Client: The target is the fatty acid oxidation complex subunit alpha.

Target sequence: MNSMPQLVPNPIAQADPQYRQLRTHYDSVYQTLWYYLNGQPRPCFTPTLLTELQHLYTQLRAELTTPEGREIRFLVGCSDVPGVFNLGGDLHLFRHLIAQQDRAGLLHYGVSCIEALYVNITHLDADLTTISLVQGDALGGGFEKALSSNVLIAERSAKMGMPEILFNLFPGMGAYSLLQRKIGMVATEKMILSGRIYQAEELHDMGVVDILAEDGEGERTVYAYIKKHLHAANGYAALRRVRDLCAPITYEELYATVEIWVEAALRLTSKDLRMMDRLIARQSARHAETV

Starting minibinder: GRRKTEKENEKLIKRMYELDDELDKYDEIIDPIVAEMVKAAWDGKLTIETAQEFHKEIDKYENKWDKVDKEFQKVLEEYLS

Folding the sequences together gives this model.
Amino acid sequence: MNSMPQLVPNPIAQADPQYRQLRTHYDSVYQTLWYYLNGQPRPCFTPTLLTELQHLYTQLRAELTTPEGREIRFLVGCSDVPGVFNLGGDLHLFRHLIAQQDRAGLLHYGVSCIEALYVNITHLDADLTTISLVQGDALGGGFEKALSSNVLIAERSAKMGMPEILFNLFPGMGAYSLLQRKIGMVATEKMILSGRIYQAEELHDMGVVDILAEDGEGERTVYAYIKKHLHAANGYAALRRVRDLCAPITYEELYATVEIWVEAALRLTSKDLRMMDRLIARQSARHAETV
Amino acid sequence: GRRKTEKENEKLIKRMYELDDELDKYDEIIDPIVAEMVKAAWDGKLTIETAQEFHKEIDKYENKWDKVDKEFQKVLEEYLS
């Protein structure tokens, strides 16, 4: 905010949507749009949060076609929930849809999730860099969302994992596609099939987390990255084009994975669903204790 | 169908409470094992092999839970008939 007549207001705030589970902030000095996840009543990908994310991305896509909006160069996702980035899919909704054998409902939910991830992966096909800042727990779909950004920055104490195998499912919204391109199939399958929760430090050593930040230093670390990027913007943009050429993730790949996920979910037995119920209860208790 | 006597209904209700209590007892065995598995996951100690060992132990009691629940459902169907 250095020049009064040339200050650029937050383009998304001028659209003035009243989000309930999402908040935004634009830093015009560093050309960075922040969004803050706040899923309610649980910090997961509720249908409301997914709808609001779609609205945000639609507005951002439109803004990027204007001179003012083209000044937005970075999109950073983080969380307003203390200790949590995002706990993943809406397991209460999954339980309900599976009990009703609602194939269409499961597919609709899965498609909504991968459309949100695909925005991060493709950076809206614009001169935009997507960044995830993980400062707390990121599970299942939450970890998938974090992985989908062009750059994953995590604070040292953050924990990430994919527990779906523990109720006889798998993370169906892009985990395999994203992880195997970073660390290969063997390490990816070990992560998915164990249900283990990892510390950010270990994930950084493995090459999953791109930048490790000290606790409380996450935002500063994001801006340090942005400054380096802006200093060599042509080189960073050219390298991203090469990465997109050499290791593409297509919408078709993600959609086919969701279809596999839907069929696997519909095959869960009553025993699997009871395990899901038990894990939901424990996740709720952990979240209540850390607040 | 044939109308059941008050005494027959009371027996069915008592049996359903007994079966429900038995389901609760299996839940009391299963839930701590699940808690231990979840703790192992968050402690970063869960492997493919140890997760399967937890599930094997859990399945032992879940199979018993399933048998009791099948009997409960039969009694419930009779009560409602």
């Amino acid at each position: 905010m250095n020049s009064m007549p040339q200050l650029v207001p937050n383009p998304i705030a001028q659209a003035d949507p009243q989000y309930r589970q999402l908040r935004t902030h634009y830093d015009s000095v560093y050309q960075t749009l922040w969004y803050y996840l706040n899923g309610q009543p649980r910090p997961c990908f509720t249908p409301t949060l997914l709808t609001e994310l779609q609205h945000l991305y639609t507005q951002l896509r439109a803004e990027l076609t204007t001179p003012e909006g083209r000044e937005i160069r970075f999109l950073v996702g983080c969380s307003d929930v203390p200790g949590v980035f995002n706990l993943g899919g809406d397991l209460h909704l999954f339980r309900h849809l599976i009990a009703q054998q609602d194939r269409a409902g499961l597919l609709h939910y899965g498609v909504s999730c991968i459309e949100a991830l695909y925005v991060n992966i493709t950076h809206l096909d614009a001169d935009l860099t997507t960044i995830s800042l993980v400062q707390g727990d990121a599970l299942g779909g939450g970890f998938e969302k974090a992985l989908s950004s062009n750059v994953l920055i995590a604070e040292r104490s953050a924990k990430m994992g994919m527990p779906e195998i523990l109720f006889n499912l798998f993370p169906g919204m892009g985990a395999y596609s994203l992880l195997q391109r970073k660390i290969g199939m063997v390490a990816t399958e070990k992560m998915i099939l164990s249900g283990r929760i990892y510390q950010a430090e270990e994930l950084h050593d493995m090459g999953v987390v791109d930048i490790l930040a000290e606790d409380g230093e996450g935002e500063r670390t994001v801006y340090a990255y942005i400054k380096k990027h802006l200093h060599a913007a042509n080189g960073y943009a050219a390298l991203r084009r090469v990465r997109d050429l050499c290791a593409p993730i297509t919408y078709e790949e993600l959609y086919a994975t969701v279809e596999i996920w839907v069929e696997a979910a519909l095959r869960l037995t009553s025993k699997d669903l009871r395990m899901m119920d038990r894990l939901i209860a424990r996740q709720s208790a952990r979240h209540a204790e850390t607040v | 169908g044939r109308r059941k006597t008050e005494k027959e209904n009371e027996k069915l209700i008592k049996r359903m409470y007994e079966l429900d209590d038995e389901l609760d007892k299996y839940d009391e065995i299963i839930d701590p094992i699940v808690a231990e598995m979840v703790k192992a996951a968050w402690d970063g100690k869960l492997t493919i092999e140890t997760a399967q060992e937890f599930h094997k132990e859990i399945d032992k009691y879940e199979n018993k839970w399933d048998k009791v629940d099948k009997e409960f459902q039969k009694v419930l169907e009779e009560y409602l008939s």

Consultant: Every structure and outcome here is predicted by computation rather than measured.

Client: The first step is Ala35→Ser with Val38→Glu, where both original residues, in the binder's first helix, rest against target Arg282. Should this count as a downgrade from the starting design?

Consultant: No, it is a predicted upgrade and becomes the parent sequence for the next step. Ser35 hydrogen-bonds to Arg282, while Glu38 touches target Leu279 and Arg282 and forms a salt bridge with Arg286. Polar groups plausibly suit this arginine-rich helix, though neither replacement can be credited alone.

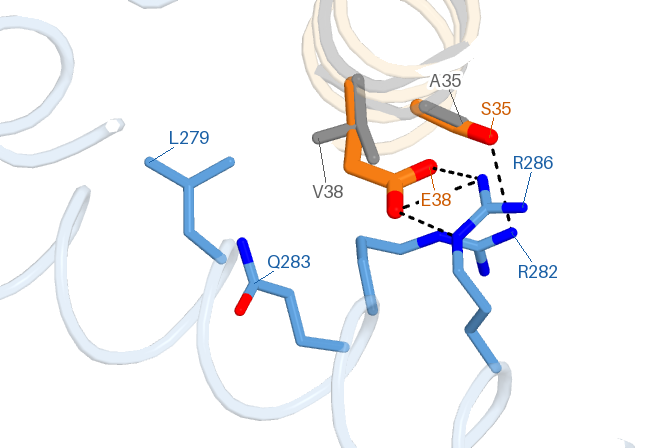
Val38→Glu and Ala35→Ser, with old side chains gray, new ones orange, and target Leu279, Arg282, Gln283 and Arg286 blue. Each close-up shows one of several predicted models, with close polar atoms joined by dashes; the text follows the consensus of the predictions, so the two can differ.

Client: Binder Ser35 now bonds to target Arg282, and Ala51, in the binder's second helix, grazes target Leu166 and Ser194. How would binding shift with Ser35→Ala and Ala51→Arg?

Consultant: It is predicted to weaken greatly, so the parent sequence stays. The binder sits differently, and neither new residue keeps a steady target contact. Losing the serine's hydrogen bond may contribute, but the altered pose obscures the cause.

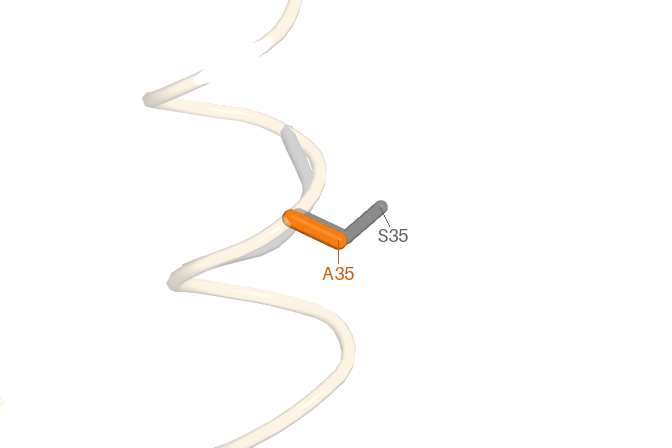
Ser35→Ala, with the old binder laid onto the new pose and no target residue near enough to draw.

Client: Binder loop residue Thr47 brushes target Ser194, Ile48 lies against target Leu193 and Ser194, and His55 touches target Leu166 and hydrogen-bonds to its backbone. In what direction, if any, would Thr47→Asn, Ile48→Gln and His55→Trp move binding?

Consultant: Sharply downward in the prediction. The variant cannot be placed reliably, so its contacts are unknown. Glutamine may suit the leucine less well than isoleucine does, and tryptophan may be too bulky to preserve histidine's bond.

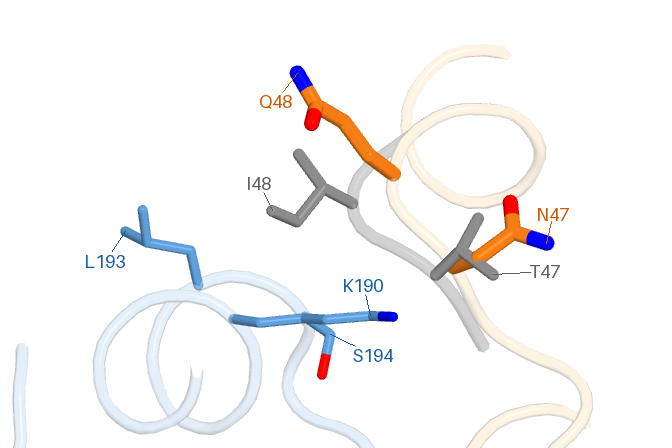
Ile48→Gln and Thr47→Asn laid onto the parent's pose, beside target Lys190, Leu193 and Ser194.

Client: Next come Glu38→Val, Ala51→Arg and Asp66→Gln. Glu38 meets target Leu279, Arg282 and Arg286, Ala51 skims target Leu166 and Ser194, and Asp66 pairs with target Arg274. Does this variant outperform the parent sequence?

Consultant: Yes, by a wide predicted margin, and it becomes the parent sequence. Arg51 lies along target Ile165 and Leu166 and hydrogen-bonds to the Leu193 backbone. Gln66 bonds to target Ser270, and Val38 retains only Arg282. Binder Asp27 and Asp31 also gain salt bridges to target Arg274 and Arg282, respectively. Arginine's long stem and polar tip may span a gap that alanine cannot, but the same replacement belongs to a losing variant earlier, so context seems to matter.

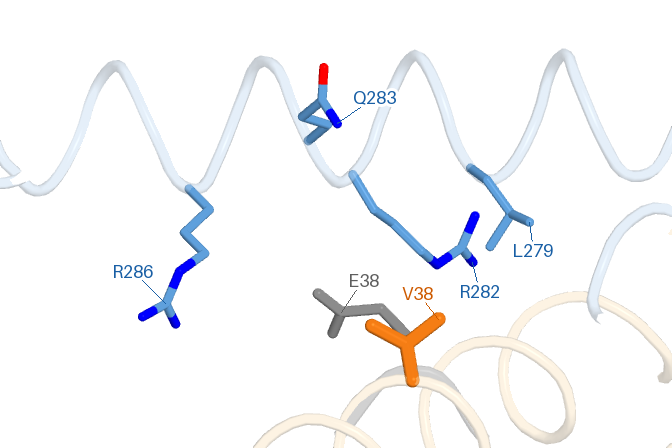
Glu38→Val beside target Leu279, Arg282, Gln283 and Arg286.

Client: Binder Asp31 pairs with target Arg278 and Arg282, Ile48 touches target Lys190, Leu193 and Ser194, and Arg51 has the contacts just described. Is a variant with Asp31→Gly, Ile48→Ala and Arg51→Ala a stronger binder?

Consultant: No, it is predicted to be far weaker. Gly31 keeps only a backbone hydrogen bond to Arg282, Ala48 reaches only Leu193, and Ala51 scarcely meets the target. Shortening all three probably sacrifices both charge pairing and nonpolar contact.

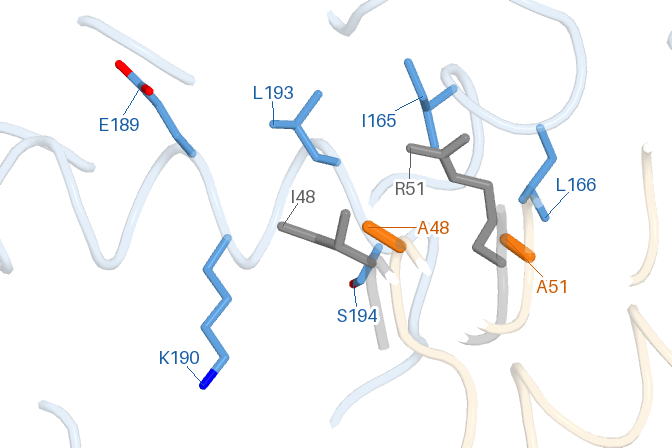
Arg51→Ala and Ile48→Ala near target Ile165, Leu166, Lys190, Leu193 and Ser194.

Client: Binder Met37 nestles against target Leu166 and Met275, while Glu62 touches target Lys271 and forms a salt bridge with Arg274. Do Met37→Phe and Glu62→Ser reduce the binder's hold?

Consultant: Yes, the predicted hold is greatly reduced, and no dependable placement emerges. A rigid ring may not fit where flexible methionine does, and serine lacks glutamate's reach and charge. Either could be responsible.

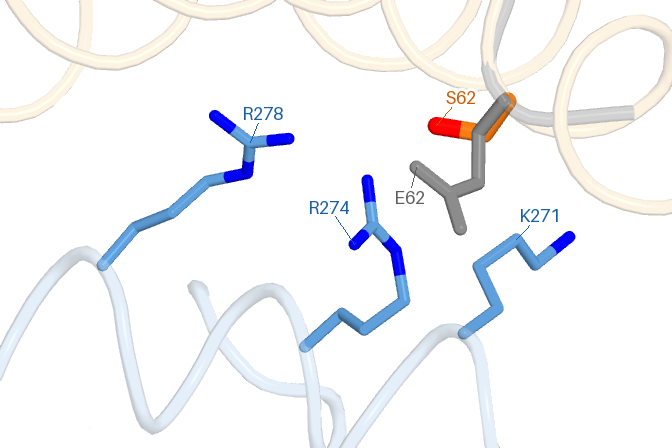
Glu62→Ser laid onto the parent's pose, near target Lys271, Arg274 and Arg278.

Client: Take Ser35→Ala, Glu62→Met and Gln66→Asp, where the current residues make polar links to target Arg282, Arg274 and Ser270, respectively. Is that a downgrade from the parent sequence?

Consultant: Yes, a predicted downgrade. Ala35 loses its hydrogen bond, and Met62 still touches target Lys271 and Arg274 but cannot form a salt bridge. Asp66 keeps the Ser270 bond. Binder Asp31 and Asp59 also lose bridges to target Arg282 and Lys271, so a thinner polar network is a likely explanation.

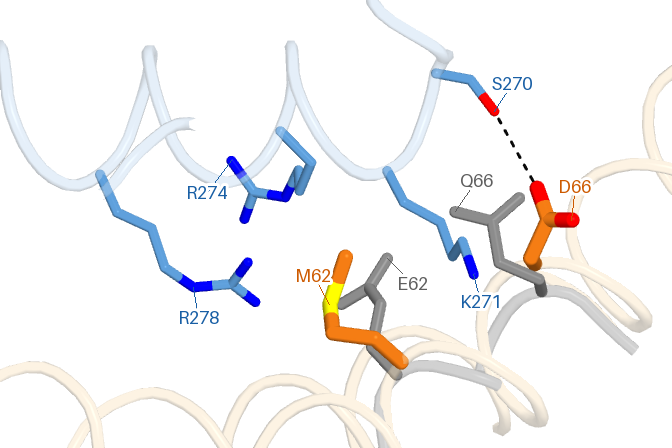
Glu62→Met and Gln66→Asp beside target Ser270, Lys271, Arg274 and Arg278.

Client: Binder His55 bonds to the backbone of target Leu166, and Glu62 pairs with target Arg274. How would binding shift with His55→Leu and Glu62→Met?

Consultant: It is expected to weaken greatly. Leu55 only grazes target Leu166 and Met275, Met62 again makes contact without charge pairing, and binder Met37 loses Met275. The drop exceeds that of the previous Met62 variant, which suggests that histidine's bond matters, although the other replacements differ too.

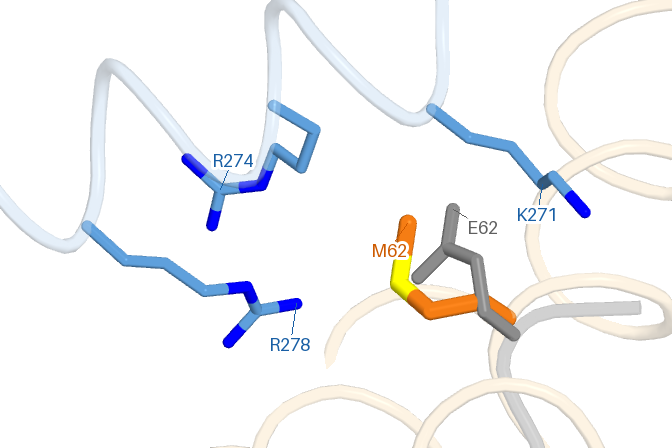
Glu62→Met near target Lys271, Arg274 and Arg278.

Client: Binder Arg51 reaches target Ile165, Leu166 and Leu193, while Glu62 and Gln66 engage target Arg274 and Ser270. Which way, if any, would Arg51→Ala, Glu62→Gln and Gln66→Asp move binding?

Consultant: Steeply downward, as modelled, with a pose too uncertain to read contacts from. Removing arginine's reach and glutamate's charge may loosen two separate parts of the second helix at once.

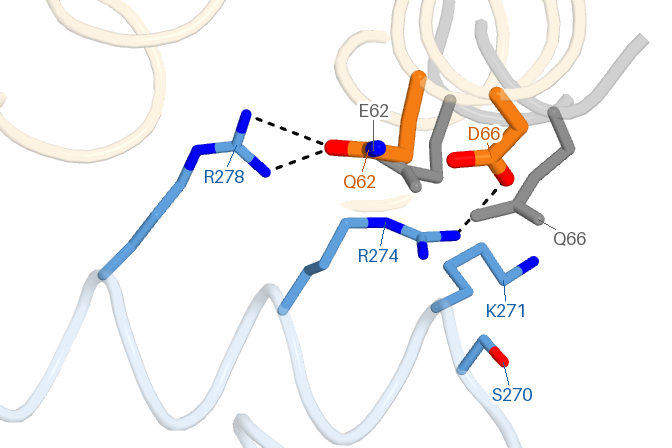
Glu62→Gln and Gln66→Asp with target Ser270, Lys271, Arg274 and Arg278.

Client: In the binder's loop, Gly44 makes a backbone hydrogen bond to target Arg196, which Leu46 also touches. Nearby, Arg51 bonds to target Leu193. Does a variant with Gly44→Tyr, Leu46→Asn and Arg51→Ile outperform the parent sequence?

Consultant: No, it is predicted to underperform badly, despite fresh contacts. Tyr44 meets target Ile197, Tyr198 and Gln199, hydrogen-bonding to the last, and Asn46 bonds to the backbone of target Ser194. However, Ile51 retains only target Leu166, and the bonds to Arg196 and Leu193 disappear, as does binder Trp42's backbone bond to target Lys159. The additions apparently cannot offset those losses.

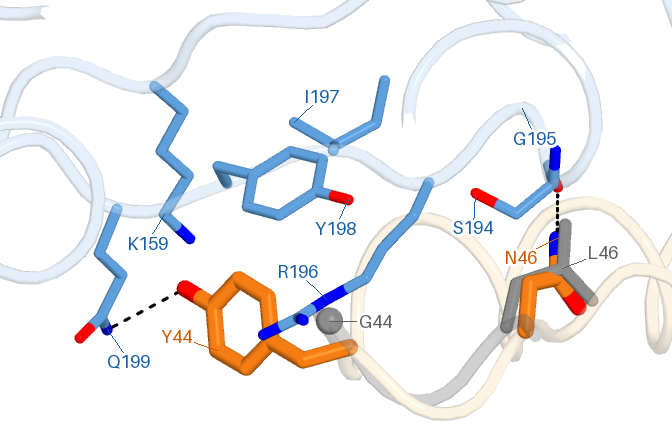
Gly44→Tyr and Leu46→Asn beside target Lys159 and the stretch from Ser194 to Gln199.

Client: Binder Val34 sits against target Met275, Arg278 and Arg282, and Leu46 against target Arg196. Do Val34→Tyr and Leu46→Trp make a stronger binder?

Consultant: No, a much weaker one in the prediction, with no trustworthy bound arrangement. The large aromatic rings may crowd sites that accommodate valine and leucine.

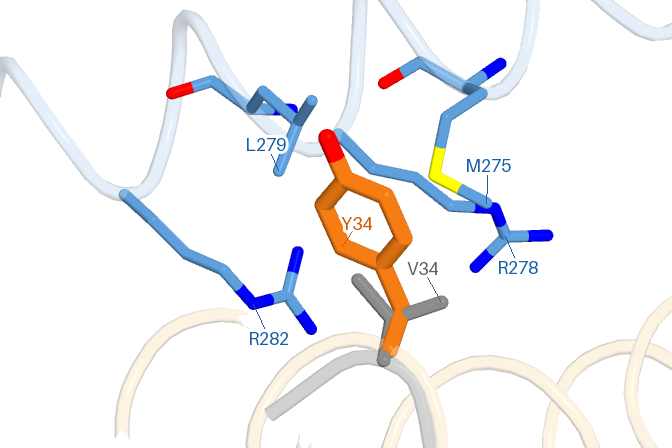
Val34→Tyr laid onto the parent's pose, near target Met275, Arg278, Leu279 and Arg282.

Client: Starting from those same contacts, do Val34→Ser and Leu46→Glu reduce the hold?

Consultant: Yes, the computed hold falls sharply, and the placement is again uncertain. Bulk alone cannot explain both steps. One or both positions may need a nonpolar side chain of moderate size.

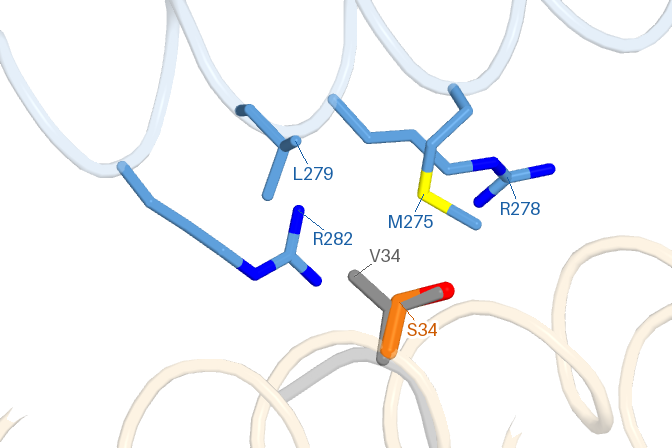
Val34→Ser laid onto the parent's pose, near target Met275, Arg278, Leu279 and Arg282.

Client: Binder Ile48 contacts target Lys190, Leu193 and Ser194, and Asp59 forms a salt bridge with target Lys271. Should Ile48→Tyr with Asp59→Trp be considered a downgrade?

Consultant: Yes, it is modelled as one. Tyr48 keeps only Leu193, while Trp59 leans on target Lys271 and Met275 without the salt bridge. A poorer fit at position 48, the lost charge, or both could account for it.

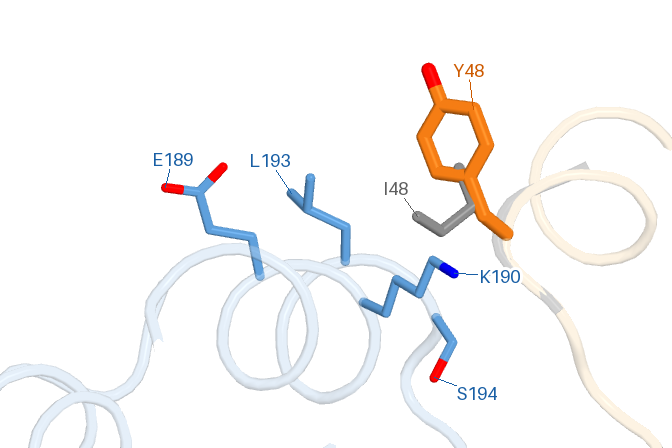
Ile48→Tyr beside target Glu189, Lys190, Leu193 and Ser194.

Client: Binder Asp21 and Leu80 have no lasting contact with the target. How would binding shift with Asp21→Lys and Leu80→Tyr?

Consultant: It is predicted to strengthen, and both replacements are kept. Neither new residue engages the target steadily, so their contacts do not explain the gain.

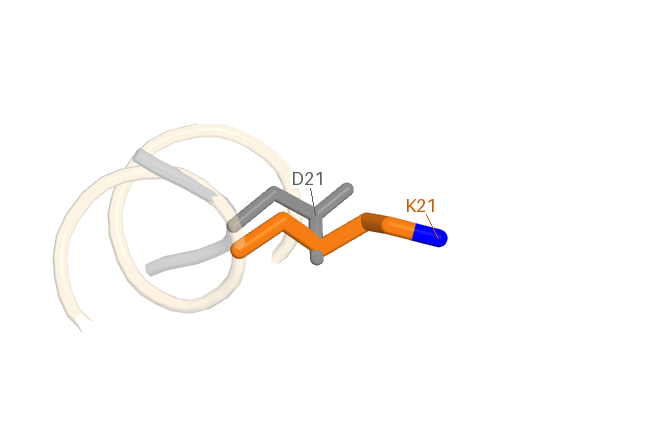
Asp21→Lys, with no target residue close enough to draw.

Client: Which design ranks best overall?

Consultant: That last variant, which differs from the start by Asp21→Lys, Ala35→Ser, Ala51→Arg, Asp66→Gln and Leu80→Tyr. It is predicted to bind far better than the starting design, with a confidently modelled interface.

Final sequence: GRRKTEKENEKLIKRMYELDKELDKYDEIIDPIVSEMVKAAWDGKLTIETRQEFHKEIDKYENKWQKVDKEFQKVLEEYYS

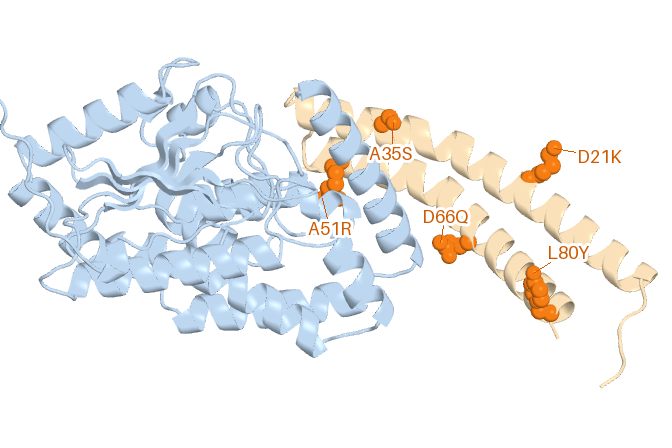
The whole final complex, with the target pale blue, the binder pale orange and side chains that differ from the start as orange spheres.

Client: What does this target want from a binder?

Consultant: The predictions favor acidic and polar groups facing its basic helix. Binder Asp27, Asp31 and Glu62 pair with the cluster of target Arg274, Arg278 and Arg282, while Ser35 and Gln66 hydrogen-bond to target Arg282 and Ser270. Alongside them, they favor moderately sized nonpolar residues: binder Val34 and Met37 against target Met275, Leu46 against Arg196, and Ile48 against Leu193.

The best predicted design also relies on hydrogen bonds involving backbone atoms, from binder Arg51 to target Leu193, His55 to Leu166, Ala41 to Ile197 and Gly44 to Arg196. Binder Trp42 covers a patch around target Leu139 and Lys159, though no step varies it.

The predictions disfavor stripping the acids at binder positions 31 and 62, shortening Arg51, replacing His55, making positions 34 and 46 polar, or introducing aromatic bulk at 34, 37, 44, 46, 48 or 59. Because the replacements come in groups, these preferences are firmer for the combinations than for any single position.